Shaping a nanobody against a bacterial 2'-5' RNA ligase

The surface this nanobody covers on its target, a bacterial 2'-5' RNA ligase, consists of a helix, the loop leading into it, and neighboring strand and loop residues. All structures here are computed, and every verdict on binding is a prediction from a modeled interface, with nothing measured.

The target, which may be one domain of the enzyme, reads: MRKLLNELRNDLSLICPTHIQRPEEVFFPHITLVPEQSLYGVPWGPRIACISIKLWSRYAGTLEILRLGYEVEQRLYAFSPFSLKLMESSLHLLKDERTRLYKLRLKALLPGRNV

The starting nanobody reads: QVQLQESGGGLVQAGGSLRLSCAASGGTRSPAEPAWFRQAPGKAREFAAGISADGSKTDYEDSVKGRFTISRDNAKNTMYLQMNSLKPEDTAVYYCAAFWEEPGDPDTDTPIQMYWGKGTQVTVSS

Predicted starting complex, target first:
Amino acid sequence: MRKLLNELRNDLSLICPTHIQRPEEVFFPHITLVPEQSLYGVPWGPRIACISIKLWSRYAGTLEILRLGYEVEQRLYAFSPFSLKLMESSLHLLKDERTRLYKLRLKALLPGRNV
Amino acid sequence: QVQLQESGGGLVQAGGSLRLSCAASGGTRSPAEPAWFRQAPGKAREFAAGISADGSKTDYEDSVKGRFTISRDNAKNTMYLQMNSLKPEDTAVYYCAAFWEEPGDPDTDTPIQMYWGKGTQVTVSS
């Protein structure tokens, strides 16, 4: 999980600032990586991890978040060394009518124990 | 039920121009924020151009900026993409998309629904 999160952070930082833990002060746009618990796997076999990727924008309108959201999807499609599958994506306007969130949920195949 | 129909695609020589249209019909909510996406063979779908609901703001993918112009006619529920100085790398299926935003809680509320057209093929020969 940690290695996967670090590789994702490094790659997506080419688009905009990417964080595993939200810092005290954030600027827009930025990405946060939110790991979910591993779904299944035996200690000696591959495991499936779920990660949510949250892209945050305060551009006045949707154009920034649509462009950056699809850039994130393109990078996930080409991502290596982990095998990733994009499960869903969605766009939200928050109740402040100012902050937009592009959410992506993915599954990653993690190597088994001692890999 | 919202339906989007693209038209104006075709075969054109490099340096040529095309104008794409996207007509919306059926139950559309106003205002909508439309955009053009494109998908080249073997590539993921990518954002090409977008326009705000009132038409006051536009944005373009860097590789098309200065060559493509998005516009809309809200009285006709139609969006346009003027494509000038076309290059072979512009060859793709072009999709129009539309959506409506309502403020909400991303954890509990229904996400913004995006509606997609069937696409129109643009082929630019060298």

Numbering runs sequentially along each chain and follows no antibody scheme. Each design makes one or two swaps in the template, meaning the best binder so far. CDR1, CDR2 and CDR3 are the binder's variable loops.

Can I order Gly104Tyr/Asp105Gln without worrying about losing binding? No, binding is predicted to drop. These CDR3 swaps replace a flexible glycine with an aromatic residue and remove a negative charge. Neither this design nor the starting one can be placed reliably on the target, so contacts offer no explanation.

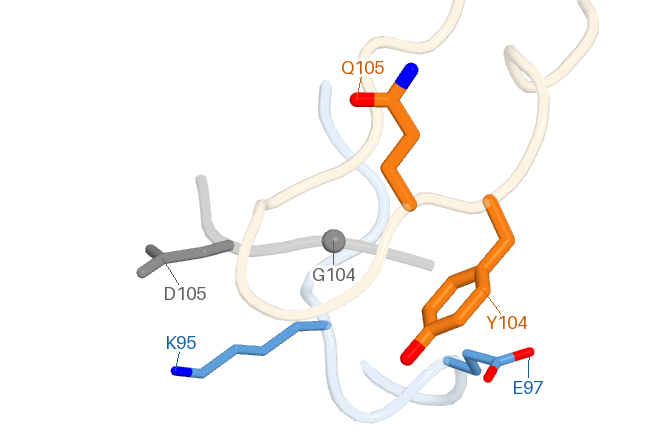
Gly104Tyr/Asp105Gln is shown with old side chains in gray, new ones in orange, and target Lys95 and Glu97 in blue. These views use one predicted model apiece and draw its polar contacts as dashes; the discussion ignores those that don't recur across predictions.

Is Glu102Val/Pro111Gln likely to make the binder stickier? No, it is expected to be less sticky. CDR3 gives up an acid and a rigid proline, but how it meets the target remains uncertain, and neither swap can be singled out.

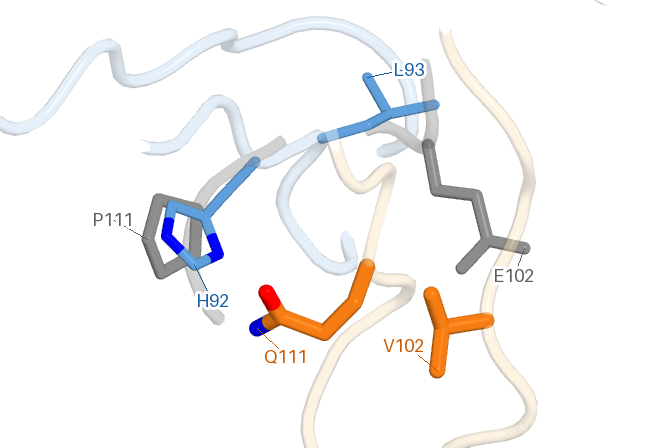
Glu102Val/Pro111Gln is shown with target His92 and Leu93.

Would you keep Glu33Thr/Phe99Gly or drop it? Drop it, as predicted binding suffers. CDR1 loses a negative charge and CDR3 loses a large hydrophobic ring. With no dependable arrangement before or after, the cause stays open, and the starting sequence remains the template.

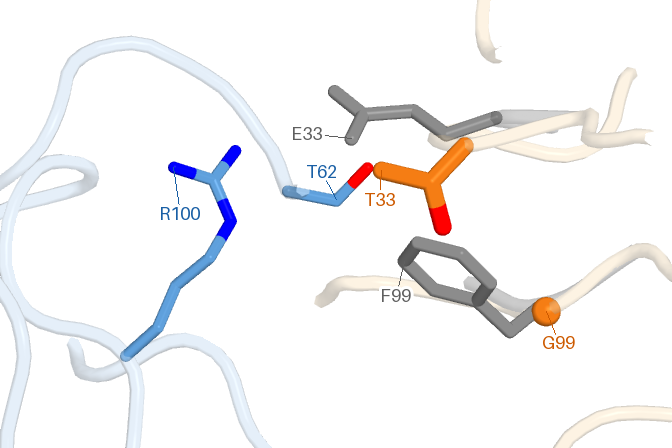
Glu33Thr/Phe99Gly appears with target Thr62 and Arg100.

What does Thr28Ser/Met114Arg do to binding strength? Predicted strength increases, and this design becomes the template. The binder now takes a well-defined position on the target, yet neither Ser28 in CDR1 nor Arg114 in CDR3 holds a consistent contact there. Direct contacts therefore do not explain the gain, and the credit belongs to the pair.

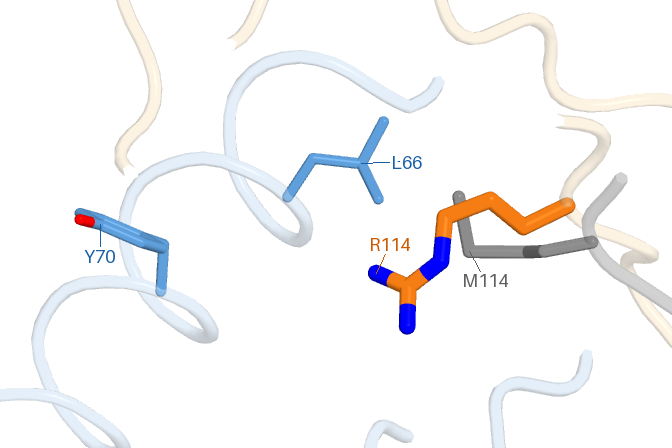
Met114Arg is drawn with target Leu66 and Tyr70.

Is Glu101Arg/Asp109Lys tolerated without loss of affinity? No, computed affinity falls sharply. In the template's CDR3, Glu101 forms a salt bridge with target Arg100, while Asp109 rests against target His92 and Leu94 and hydrogen-bonds to the backbone of target Lys95. With both charges reversed, the binder has no reliable placement. Repulsion from target Arg100 and loss of a hydrogen-bond acceptor are both plausible causes, though their shares cannot be separated.

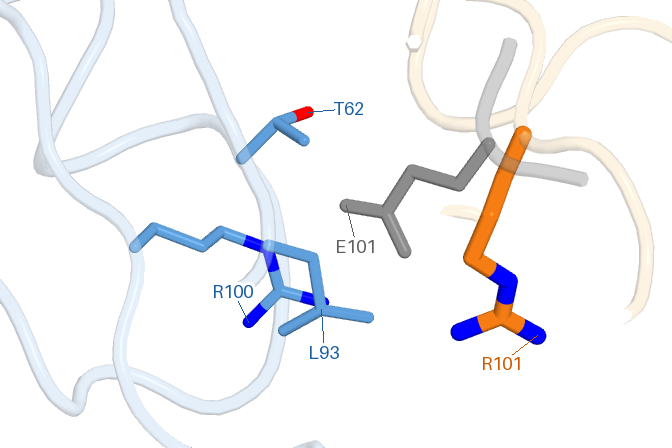
Glu101Arg is overlaid on the template's pose beside target Thr62, Leu93 and Arg100.

Can I order Glu33Asn and count on keeping binding? No, modeled binding drops steeply. Binder Glu33 lies against target Gly61 and Leu63, hydrogen-bonding to the backbone of target Thr62 and Leu63 and to the Thr62 side chain. This is the start of a helix, where exposed backbone NH groups generally welcome a negative charge. Asparagine is shorter and neutral, which may be why the design no longer settles into a clear position.

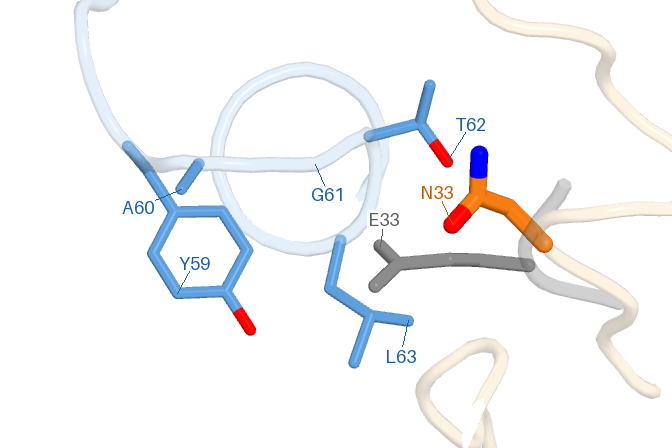
Glu33Asn is overlaid on the template's pose beside target Tyr59 through Leu63.

Should Thr110Ile make the binder stickier toward the target? No, the prediction is a less sticky binder. In CDR3, Thr110 pairs backbone to backbone with target Leu93. Isoleucine keeps that hydrogen bond and adds packing against the same leucine, while binder Arg114 gains hydrogen bonds to target Ser89. However, binder Glu33 stops packing against target Leu63, and the backbone of binder Arg45 loses its bond to target Tyr70. The gains along the strand may come at a greater cost along the helix.

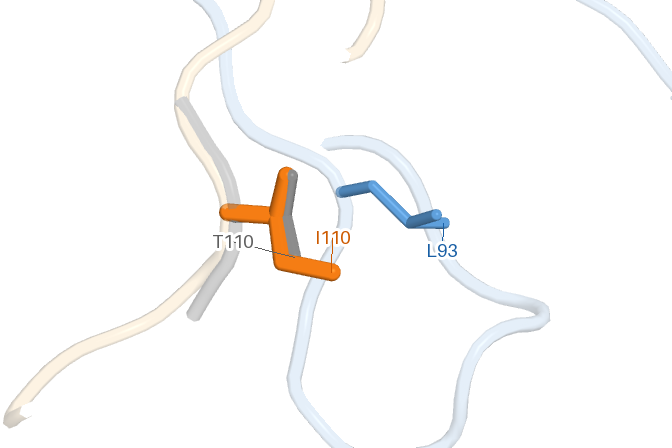
Thr110Ile is shown with target Leu93.

Is Phe99Tyr/Asp109Asn one to keep or to drop? Drop it, since binding is expected to weaken. Tyrosine leans on target Leu66 just as phenylalanine does. Binder Asn109, though, only grazes target His92 and Leu93, giving up aspartate's packing and its bond to the backbone of target Lys95. That points toward position 109, although the added hydroxyl at 99 could also contribute.

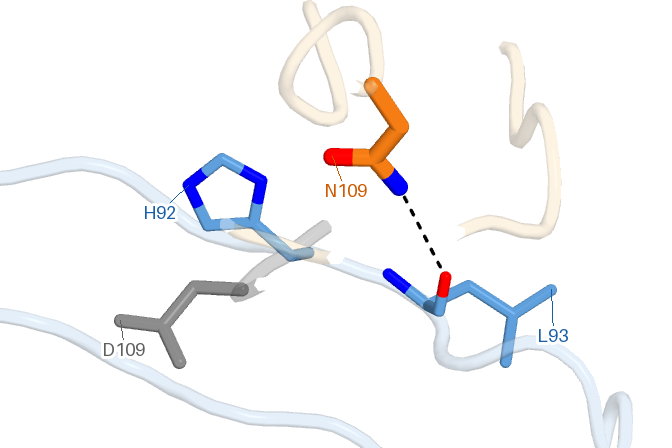
Asp109Asn appears with target His92 and Leu93.

How does Ile51Trp/Pro111Thr affect binding strength? Computed strength decreases greatly, and the binder's placement becomes uncertain. In the template, Ile51 of CDR2 just brushes target Leu63, and Pro111 of CDR3 sits against target His92. Tryptophan may be too bulky for its surroundings, or losing proline may loosen the segment that follows the target strand.

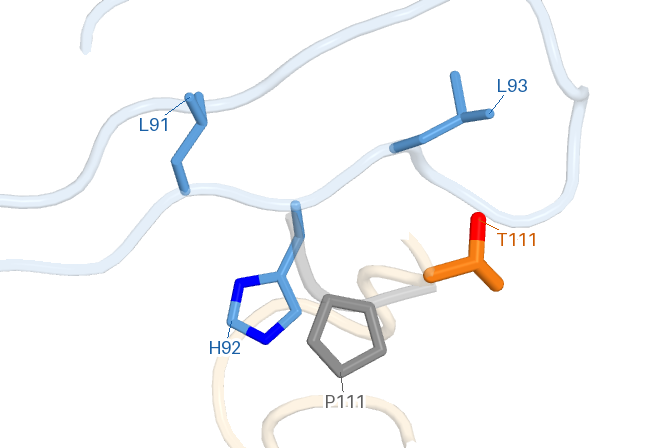
Pro111Thr is overlaid on the template's pose beside target Leu91, His92 and Leu93.

Does the binder tolerate Thr110Gly with its affinity intact? No, much of the predicted affinity is lost, along with any well-defined pose. Glycine could in principle make threonine's backbone bond to target Leu93, but its flexibility probably makes an extended strand harder to hold. Since isoleucine also falls short, threonine's size or hydroxyl may matter as well as its preference for strands.

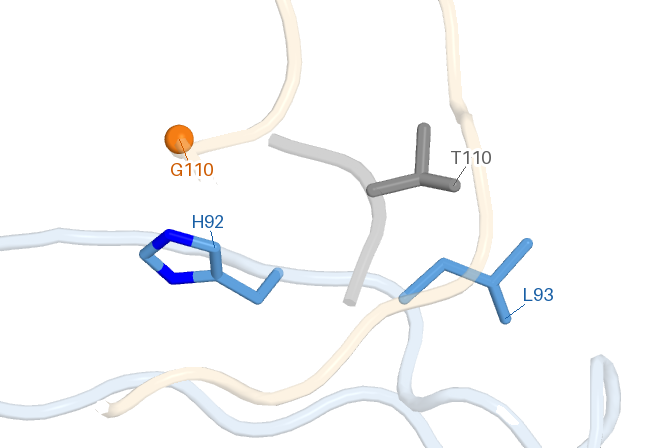
Thr110Gly is overlaid on the template's pose beside target His92 and Leu93.

Can I order Thr110Val/Pro111Leu without putting binding at risk? No, a large drop is predicted. Valine keeps threonine's branched shape without the hydroxyl, and leucine removes proline's backbone constraint. The template's bond to target Leu93 and packing against target His92 give way to an uncertain arrangement. All the designs that replace binder Pro111 fare worse, which suggests it matters, but each also carries a second swap.

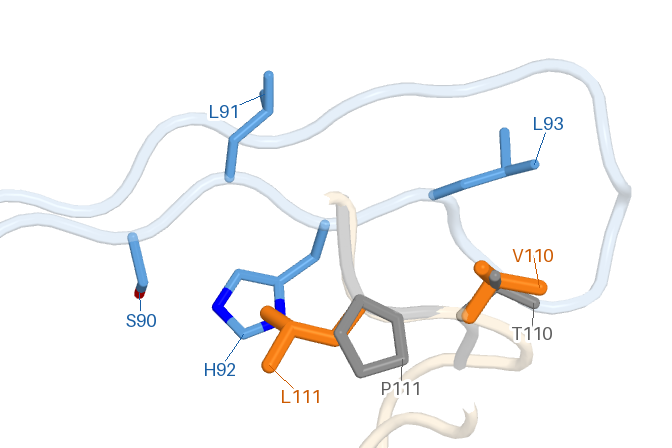
Thr110Val/Pro111Leu is drawn with target Ser90 through Leu93.

Is Phe99Leu/Asp109Gln likely to give a stickier binder? Yes, it is predicted to be far stickier, and it becomes the template. Where binder Phe99 meets only target Leu66, leucine nestles against target Thr62, Leu66 and Leu91, spanning helix and strand. A branched aliphatic side chain seems to fit this junction better than a flat ring. Binder Gln109 still lies against target His92 and Leu94 but lacks the bond to Lys95. The contacts point to leucine, though this pair alone cannot establish that.

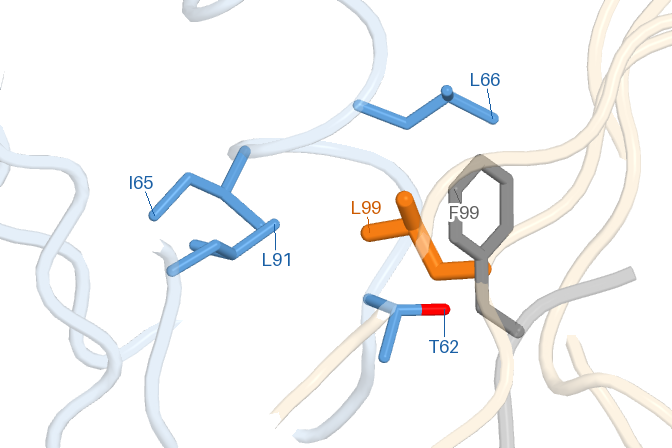
Phe99Leu is shown with target Thr62, Ile65, Leu66 and Leu91.

Would you keep the Glu33Asp design or drop it? Drop it, because modeled binding suffers. Aspartate retains the charge, the packing against target Gly61 and Leu63, and the bonds to the backbone of target Thr62 and Leu63. It adds packing against Thr62, but the hydrogen bond from its own backbone to that residue is missing. The shorter side chain may force CDR1 to shift to reach the helix, so length appears to matter even with the charge preserved.

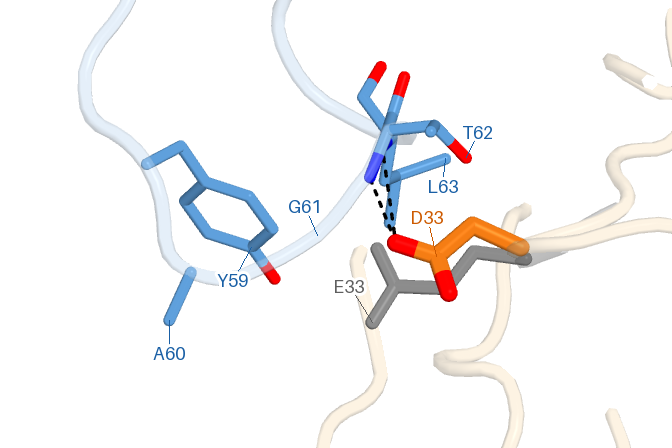
Glu33Asp appears with target Tyr59 through Leu63.

What is the impact of Gln109Asp on binding strength? Predicted strength increases, and this design takes over as the template. Aspartate keeps the packing against target His92 and Leu94 and restores the bond to the backbone of target Lys95, while binder Glu101 gains contact with target Thr62. A short carboxylate seems suited to this spot, since neither amide makes that bond. The reversal also isolates Phe99Leu as the source of the earlier large gain.

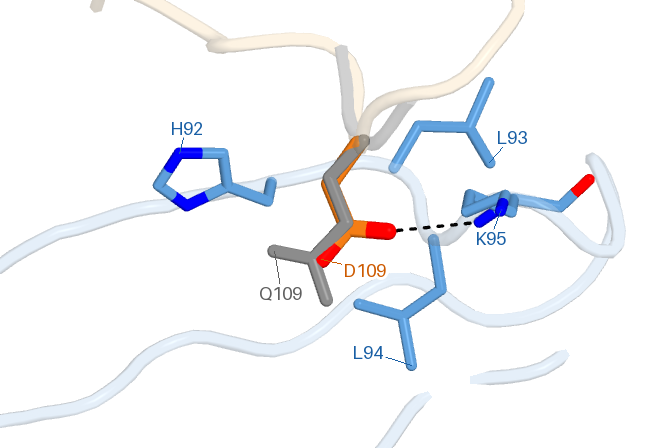
Gln109Asp is drawn with target His92 through Lys95.

Is Lys57Arg/Thr108Glu tolerated without loss of affinity? Yes, computed affinity is about the same, and the template stays as it is. In CDR2, arginine rests against target Tyr59, which lysine hardly reaches. Binder position 108 only skims target Lys95 with either side chain, so the new acid gains no salt bridge. Binder Glu61 meanwhile loses its salt bridge to target Arg67, with little apparent net effect.

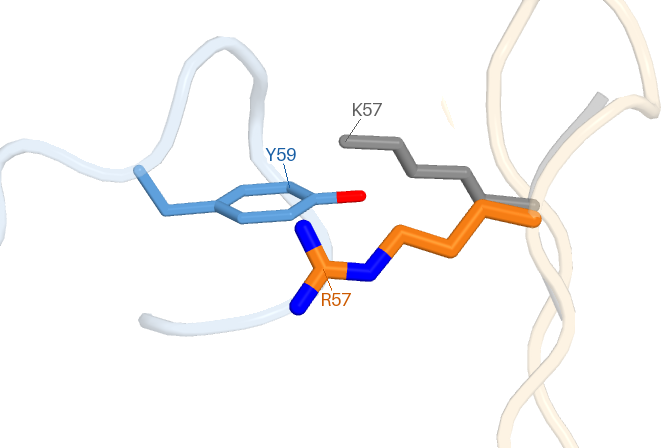
Lys57Arg, from the paired swap, is shown with target Tyr59.

Can I order Lys57Arg alone without worrying about binding? Yes, binding is expected to hold roughly steady. Arginine again turns a glancing contact with target Tyr59 into fuller packing, but that brings no clear benefit even by itself, and the swap is not carried forward.

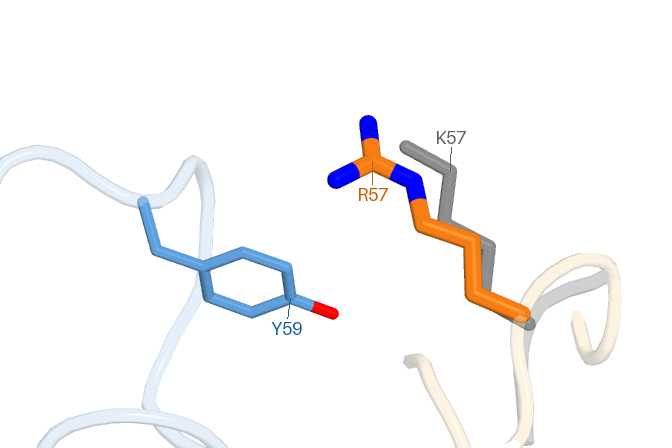
Lys57Arg alone is shown with target Tyr59.

The best design overall carries Thr28Ser/Phe99Leu/Met114Arg and is predicted to bind far better than the start. Its sequence is: QVQLQESGGGLVQAGGSLRLSCAASGGSRSPAEPAWFRQAPGKAREFAAGISADGSKTDYEDSVKGRFTISRDNAKNTMYLQMNSLKPEDTAVYYCAALWEEPGDPDTDTPIQRYWGKGTQVTVSS

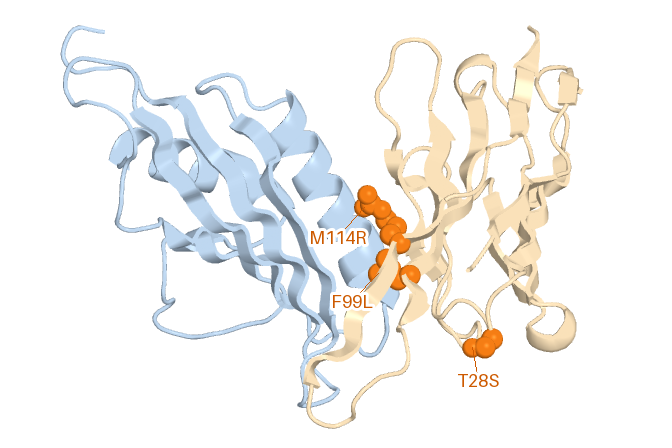
The whole final complex shows the target in pale blue, the binder in pale orange, and side chains that differ from the start as orange spheres.

Along the target helix, the predictions favor hydrophobic packing bordered by charges. Binder Leu99, the clearest single improvement, fits against target Thr62, Ile65, Leu66 and Leu91. Binder Phe37, Arg45 and Trp116 gather around target Tyr70, while target Arg67 meets binder Phe47 and forms salt bridges with binder Asp59 and Glu61, though no swap tests these positions. In the final model, binder Arg114 also touches target Leu66 and pairs with target Glu73. At the start of the helix, binder position 33 does best with the reach and charge of glutamate.

Along the target strand, the predictions favor a CDR3 that pairs backbone to backbone, through binder Thr110 with target Leu93 and binder Ile112 with target Leu91. Between them, binder Pro111 rests on target His92. Acids complete the fit, with binder Asp109 bonding to the backbone of target Lys95 and binder Glu101 pairing with target Arg100. The predictions argue against reversing those two charges together, shortening Glu33, returning a ring to position 99, or disturbing Thr110 and Pro111. Extra packing at binder positions 57 and 110 brings no predicted gain, so a new contact is best judged by what happens across the whole interface.